# Exploring a minibinder interface with RelE

The target was the addiction module toxin RelE from Coriobacteriia.

Target sequence: MYEVVFYERANGRAPAQEFLDSLPIRLREKTLRSLMLLQELGPQLRGEETEHIRDGLFELRTKFGSDITRVFYFFFVGQKIVVTGGFIKKSQKTPRREIERALRCKRDWEEAHCEDA

Starting minibinder: QKEVPSPALIYRVKGNNMLAIWDRDGELVAYFYSRDASVSEPAAYTTDPDSTLQVISADGDTVRLRNKRTGKTYVFRDGKLYEE

The two are predicted to dock like this:
């Protein structure tokens, strides 16, 4: 079982937690259950619930009715899953800005924890 | 105490553990955080007033829960749910 950790900016804010807090309660619950499955399965998670985006960044997908959340995460040394943030899908494509933001968080995390390898 | 299968998610954020617990019917019955890796202030989130589990207390790494329909109590500890 993997350890799930939410990325924090230098100012102490955690974008993934802010995203969860912004969700309607039923969509939040479904997204939390997807994170539970990811914690349990780790790299074994398969199918349409996850996708490798690029550079080790993955996207976790949760459907509830016509709504879809997308949560970005990556694997880190020590059996960690680092969750960078998320958004509600409003188009068929994941916006480039959201991917670039998640990759910036990933880079920031890796630079801050390089000695943990 | 006897371990009971019950889904749970634990994740770290802002130096705290967040804990989400679902009942056997798939309802989220607890969602709270603790400071400094110990549970010090439970905040239960339920999507339904008829949720079967109620958070009774949280102290350190231990959360006590009650099934409101049966009156049975449980201890959540070390990522596992136990029947008391």
């Amino acid at each position: 079982m993997y350890e799930v950790v939410f990325y924090e900016r230098a100012n102490g804010r955690a974008p993934a937690q802010e995203f969860l807090d912004s969700l309607p309660i039923r969509l939040r619950e479904k997204t939390l259950r997807s994170l539970m499955l990811l914690q349990e399965l780790g790299p074994q998670l398969r199918g349409e619930e996850t996708e490798h985006i690029r550079d080790g960044l993955f996207e976790l997908r949760t459907k509830f009715g016509s709504d879809i959340t997308r949560v970005f995460y990556f694997f880190f040394v020590g059996q960690k899953i680092v969750v960078t943030g998320g958004f509600i899908k409003k188009s068929q494509k994941t916006p480039r800005r959201e991917i670039e933001r998640a990759l910036r968080c990933k880079r920031d995390w890796e630079e801050a924890h390089c000695e943990d390898a | 105490q006897k371990e009971v299968p019950s889904p749970a998610l634990i994740y770290r954020v802002k130096g705290n553990n967040m804990l989400a617990i679902w009942d056997r019917d798939g309802e989220l019955v607890a969602y709270f955080y603790s400071r400094d890796a110990s549970v010090s202030e439970p905040a239960a989130y339920t999507t339904d007033p008829d949720s079967t589990l109620q958070v009774i207390s949280a102290d350190g790494d231990t959360v006590r829960l009650r099934n409101k329909r049966t009156g049975k109590t449980y201890v959540f500890r070390d990522g596992k749910l136990y029947e008391e």

The structures and effects below all come from computational prediction, and real binding may differ.

## The first two strands and their surroundings

The first mutant, I10R with M18Y, was predicted to strengthen binding and became the template. Binder Arg10 kept isoleucine's backbone hydrogen bond to target Gln39. In the second strand, Met18 had only grazed target Gln17, whereas Tyr18 hydrogen-bonded to it. Gln17 also gained binder Lys14 as a hydrogen-bond partner but lost Tyr11 and Tyr31. Tyrosine's hydroxyl plausibly suited this polar spot, though neither substitution was tested alone.

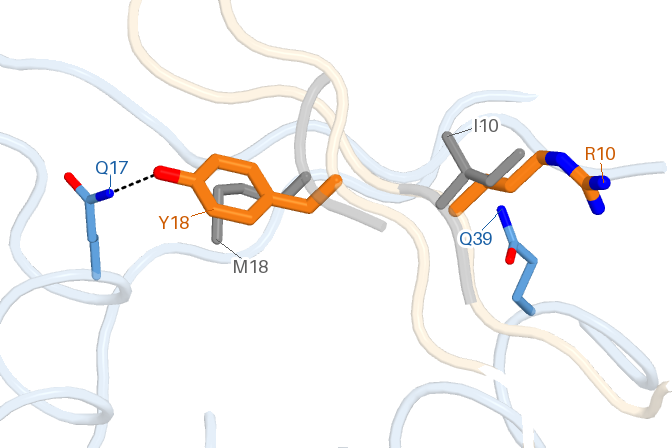
I10R and M18Y near target Gln17 and Gln39, with old side chains gray, new ones orange and target residues blue. Only one of the repeated predictions is pictured each time, with dashes for its possible hydrogen bonds; the text follows the consensus of the predictions, so the two can differ.

Pairing L9R with K14Q greatly weakened predicted binding, leaving no reliable pose. Binder Leu9, in the first strand, had nestled against Leu32, Leu35, Met36 and Gln39 on a target helix, and a charge probably suited that largely nonpolar patch poorly. Loop residue Lys14 had contacted target Glu8, Arg13 and Gln17, so its replacement may also have mattered.

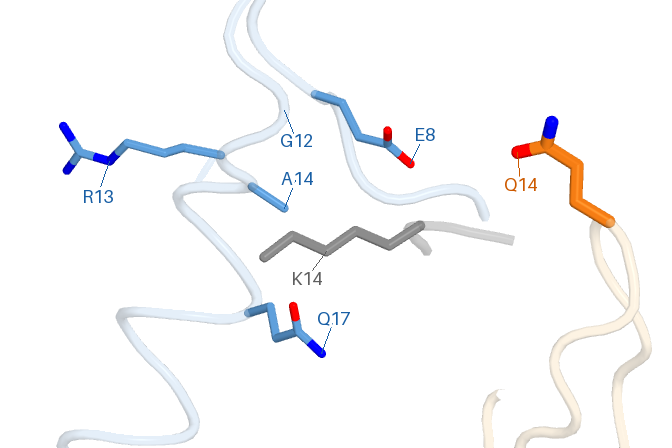
K14Q laid onto the template's pose, near target Glu8, Arg13 and Gln17.

R12Q and Y18V together were also expected to weaken binding severely. Binder Arg12 had paired backbone to backbone with Val4 and Phe6 on a target strand, which glutamine could in principle do too. Valine, however, could not reproduce Tyr18's side-chain hydrogen bond to target Gln17. No dependable complex emerged to test this reading.

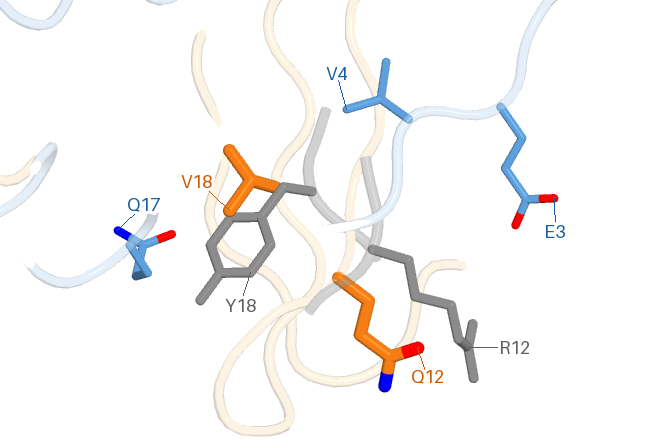
R12Q and Y18V beside target Glu3, Val4 and Gln17.

With L9F and G26D, predicted binding fell sharply and the binder's placement became uncertain. Phenylalanine kept position 9 nonpolar, but its rigid ring may have fitted the target helix less well than leucine. Binder Gly26, only brushing target Arg33, may have given its loop a flexibility that aspartate lacked.

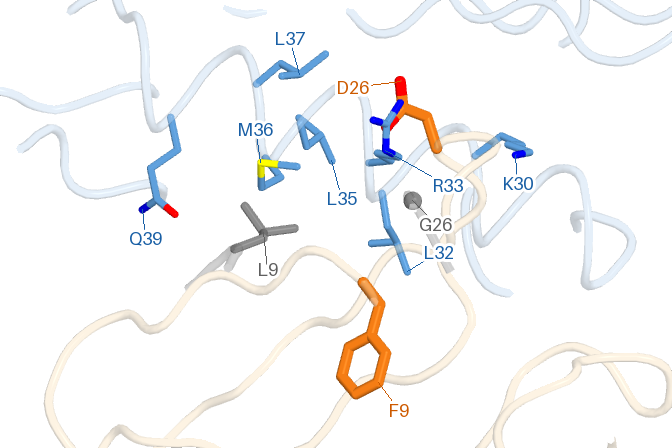
L9F and G26D laid onto the template's pose, near target Leu32, Arg33 and Met36.

The mutant carrying R12V and Y18L was predicted to bind far more weakly and had no trustworthy pose. Valine generally suits strands, so the backbone pairing at binder position 12 offered no obvious explanation. Leucine at 18, like valine before it, lacked a polar group for target Gln17.

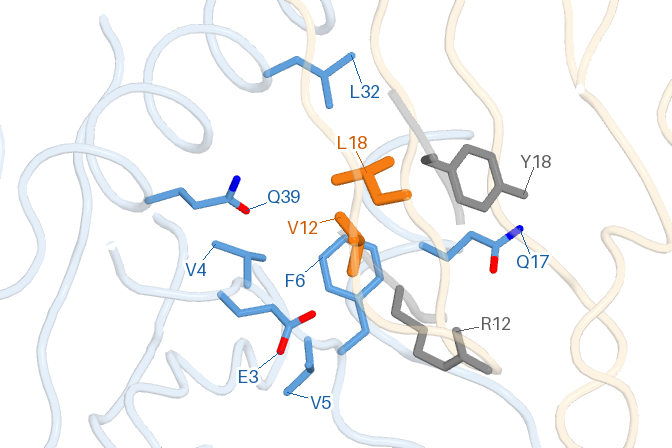
R12V and Y18L near target Val4, Phe6 and Gln17.

## Facing the target's helices

P7F, A8L and S40P strengthened binding in the prediction, and all were carried into the template. Binder Phe7 lay against target Met36 as proline had, perhaps offering the flexible methionine a broader surface. Leu8, like alanine, only skimmed target Met36 and Gln39, and position 40 stayed without a steady contact. Elsewhere, binder Tyr45 gained packing against target Glu29, while the hydrogen bonds from Lys14 to target Gln17 and Thr52 to target Arg26 disappeared. The contacts did not single out a cause.

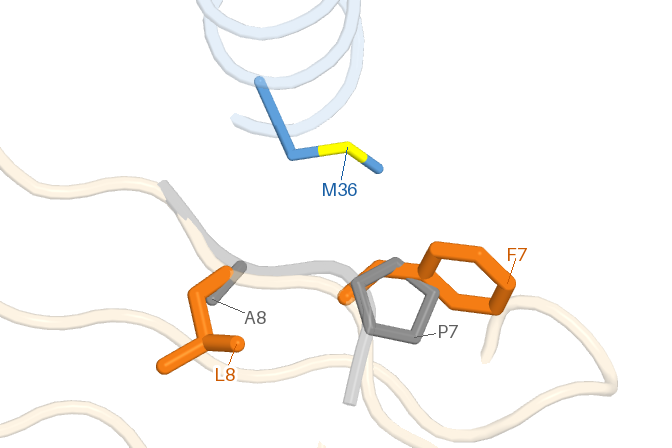
P7F and A8L beside target Met36.

A large drop in predicted binding followed L9Y, K14N and R69K, with no credible pose. Tyrosine may have crowded the helical patch that binder Leu9 occupied, and asparagine shortened the side chain lying against target Arg13 and Ala14. Lysine at binder loop position 69 retained a positive charge where arginine had sat close to target Arg26.

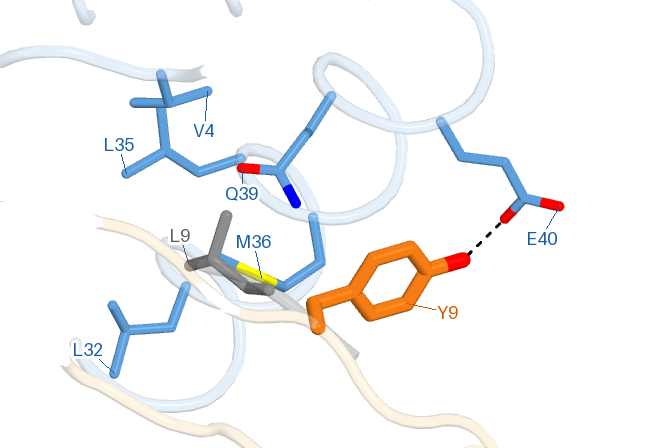
L9Y among target Leu32, Leu35, Met36 and Gln39.

Combining L9F, W22R and Y45W was predicted to weaken binding drastically, and the complex could not be placed reliably. Binder Trp22, in the second strand, had covered target Leu32, Arg33 and Met36. Arginine there would trade an aromatic face for a positive charge beside Arg33, a likely mismatch. The substitutions also altered Leu9 and loop residue Tyr45, which had touched target Ile25, Arg28 and Glu29.

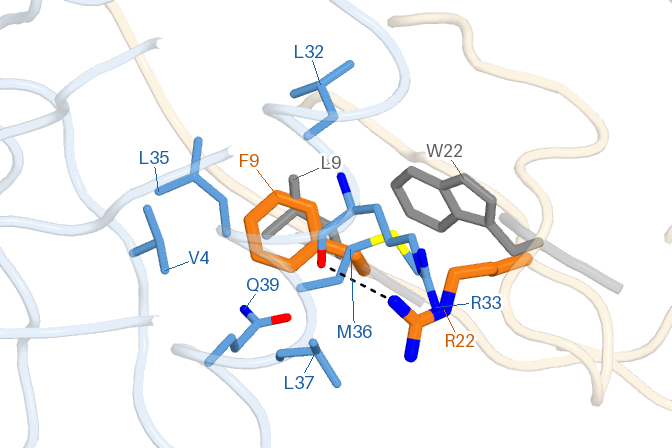
L9F and W22R near target Leu32, Arg33 and Met36.

For L28R with Y45S, the expected binding was much weaker and the pose unresolved. Both original binder loop residues had rested on target Glu29, with Tyr45 also hydrogen-bonding to it. Arginine might have paired with that glutamate, but target Arg28 was nearby, and serine gave up tyrosine's broad packing surface.

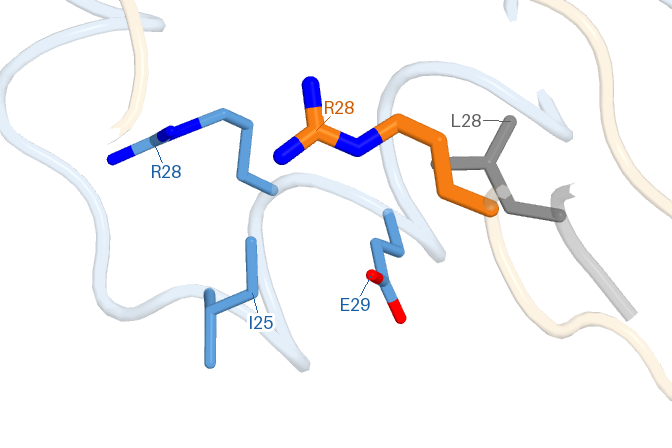
L28R near target Ile25, Arg28 and Glu29.

## The strand pairing and the neighbouring aromatics

Y11H and R12K weakened predicted binding substantially. Binder Lys12 preserved the backbone pairing and added a salt bridge to target Glu3, while Leu8 gained a backbone hydrogen bond to target Gln39. But His11 touched only target Val4 and Phe6, whereas tyrosine had also reached Leu32. The smaller, more polar ring may have cost more in packing than the new bonds repaid.

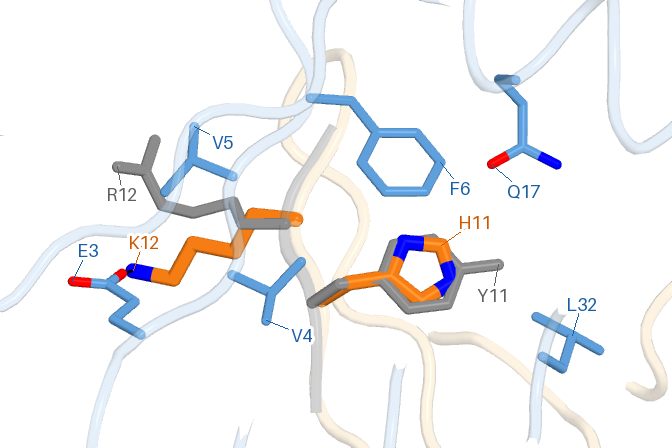
Y11H and R12K near target Glu3, Val4, Phe6 and Leu32.

Next came Y11F, W22L and T52N, predicted to bind far less well and without a convincing pose. Phenylalanine kept the ring at binder position 11 but dropped its hydroxyl, and leucine removed the aromatic face over target Leu32, Arg33 and Met36. Loop residue Thr52, then hydrogen-bonded to target Glu29, changed too, so any of these could have contributed.

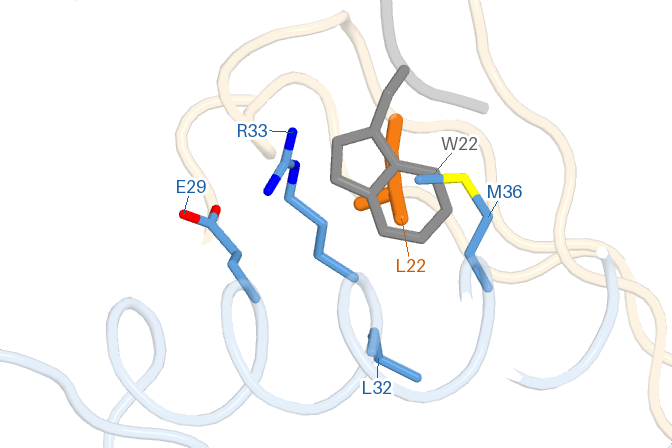
W22L near target Leu32, Arg33 and Met36.

The model predicted that V13A, L19R and W22F would strengthen binding, and this mutant became the template. Binder Phe22 kept tryptophan's contacts with target Leu32, Arg33 and Met36, suggesting that a smaller aromatic ring sufficed. Ala13 still touched target Phe6 but, unlike valine, not Gln17. This may have made room for binder Tyr11, which regained packing and a hydrogen bond there. Position 19 had no lasting target contact before or after. Binder Leu8 gained a backbone hydrogen bond to target Gln39, while Tyr45 lost its packing on target Ile25 and Glu29.

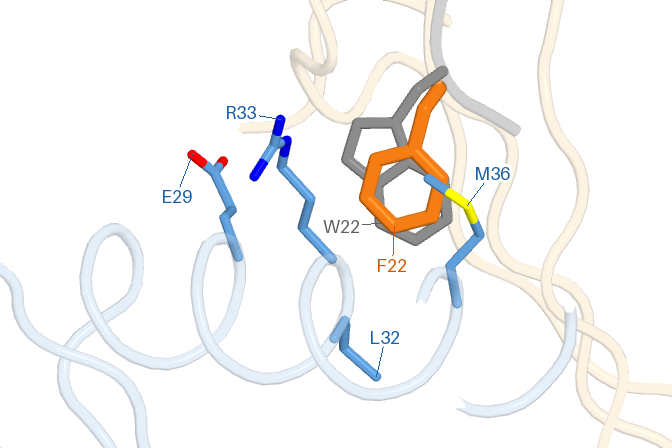
W22F near target Leu32, Arg33 and Met36.

## The loop at position 14 and its flanking strands

Introducing K14P, L28P and T47S was expected to weaken binding greatly, and no pose was dependable. Binder Lys14 had made a backbone hydrogen bond to target Glu8 and lain against Ala14 and Gln17. Proline restricts the backbone and lacks an amide hydrogen, so it may have distorted this loop or the one where Leu28 met target Glu29. Thr47 had no persistent contact.

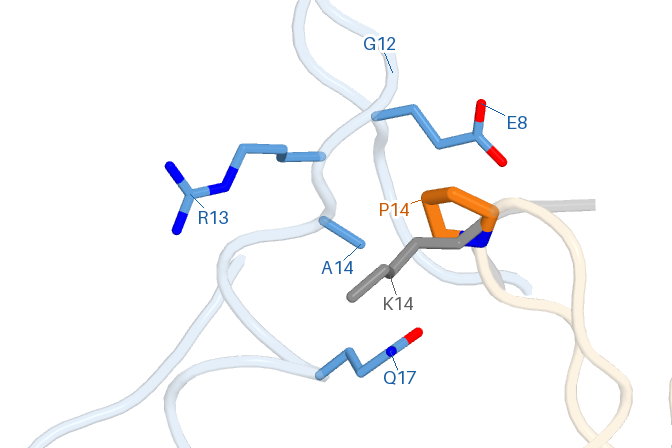
K14P near target Glu8, Ala14 and Gln17.

Predicted binding dropped steeply with L8F, K14V and Y18G, leaving the pose uncertain. Binder Lys14 and Tyr18 had both packed against target Gln17, and the much shorter replacements probably left it less covered. Leu8 had bonded to target Gln39 through its backbone, so phenylalanine's role was unclear.

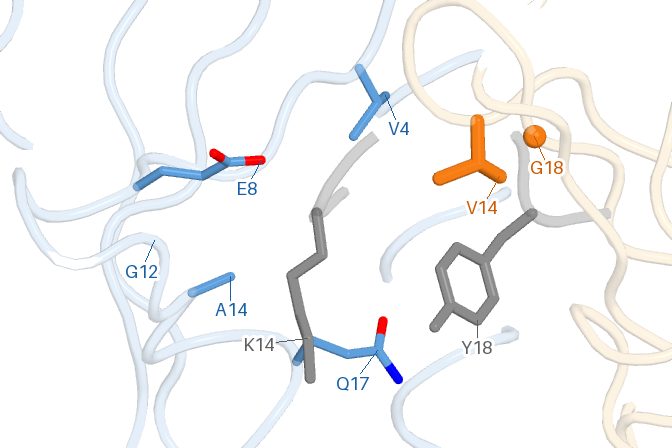
K14V and Y18G laid onto the template's pose, near target Glu8, Ala14 and Gln17.

R10A, Y18Q and F22L likewise gave much weaker predicted binding and no reliable complex. Alanine could in principle keep binder Arg10's backbone bond to target Gln39. The other substitutions removed rings that had packed on target Gln17 and on Leu32, Arg33 and Met36. Glutamine can hydrogen-bond, so polarity alone may not be enough at position 18.

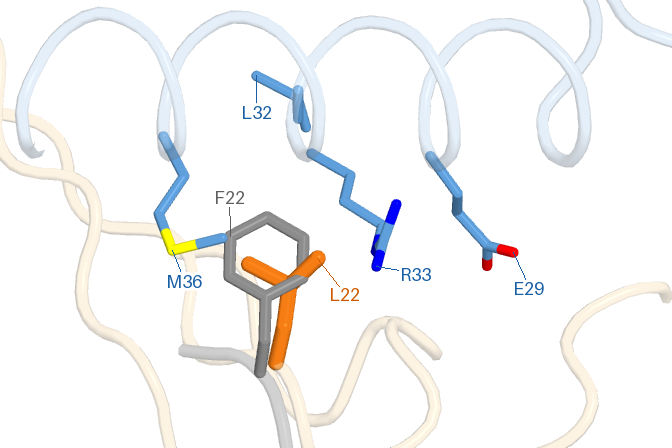
F22L near target Leu32, Arg33 and Met36.

A mutant with A13Q, F22Y and G26I was predicted to weaken binding heavily, with no settled pose. Glutamine added polar bulk where binder Ala13 had met target Phe6, tyrosine brought a hydroxyl toward the helical patch, and isoleucine replaced the flexible loop glycine near target Arg33. Each was a plausible cause.

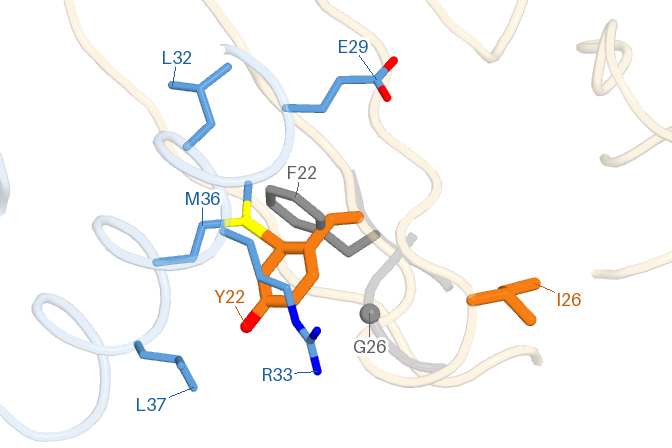
F22Y and G26I near target Leu32, Arg33 and Met36.

K14P with T52E also produced a large predicted loss of binding and an unreliable pose. Binder Thr52 had no steady target contact in this template, making disruption of the loop beside target Glu8 the likelier explanation, though proline was never tested alone.

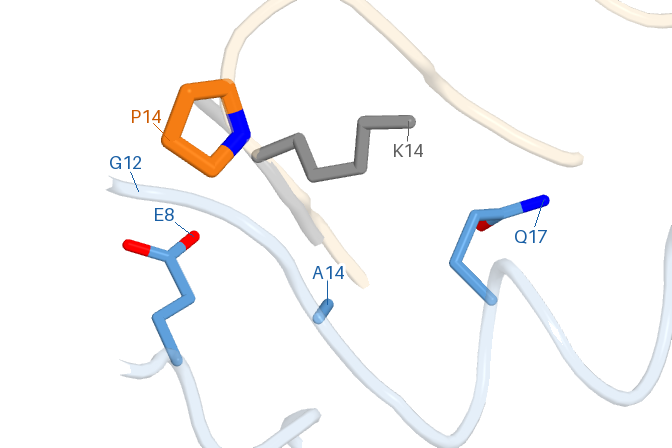
K14P near target Glu8, Ala14 and Gln17.

## The whole interface

The best design carried P7F, A8L, I10R, V13A, M18Y, L19R, W22F and S40P. Its interface was confidently modelled, and it was predicted to bind far more strongly than the starting minibinder.

Final sequence: QKEVPSFLLRYRAKGNNYRAIFDRDGELVAYFYSRDASVPEPAAYTTDPDSTLQVISADGDTVRLRNKRTGKTYVFRDGKLYEE

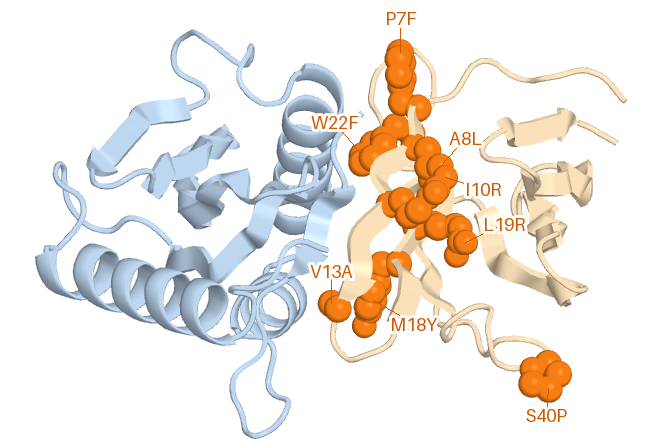
The final complex, with the target pale blue, the binder pale orange and side chains that differ from the start as orange spheres.

The predictions favored a binder strand anchored by backbone hydrogen bonds: position 12 to target Val4 and Phe6, positions 8 and 10 to Gln39, and the following loop at 14 to Glu8. Over the target's Leu32 to Met36 patch, they favored leucine at 9 and nonpolar rings at 7 and 22. Around target Phe6 and Gln17, they favored tyrosines at 11 and 18, a small residue at 13 and lysine at 14, with binder Tyr31 also hydrogen-bonding to Gln17. At the edge, binder Glu27 and Asp48 formed salt bridges with target Lys30 and Arg28.

Because substitutions always came in groups, the cautions remained tentative. The predictions disfavored charge or aromatic bulk at 9, loss of the ring at 18 or 22, and replacement of Tyr11, Arg12, Lys14, Gly26 or Leu28.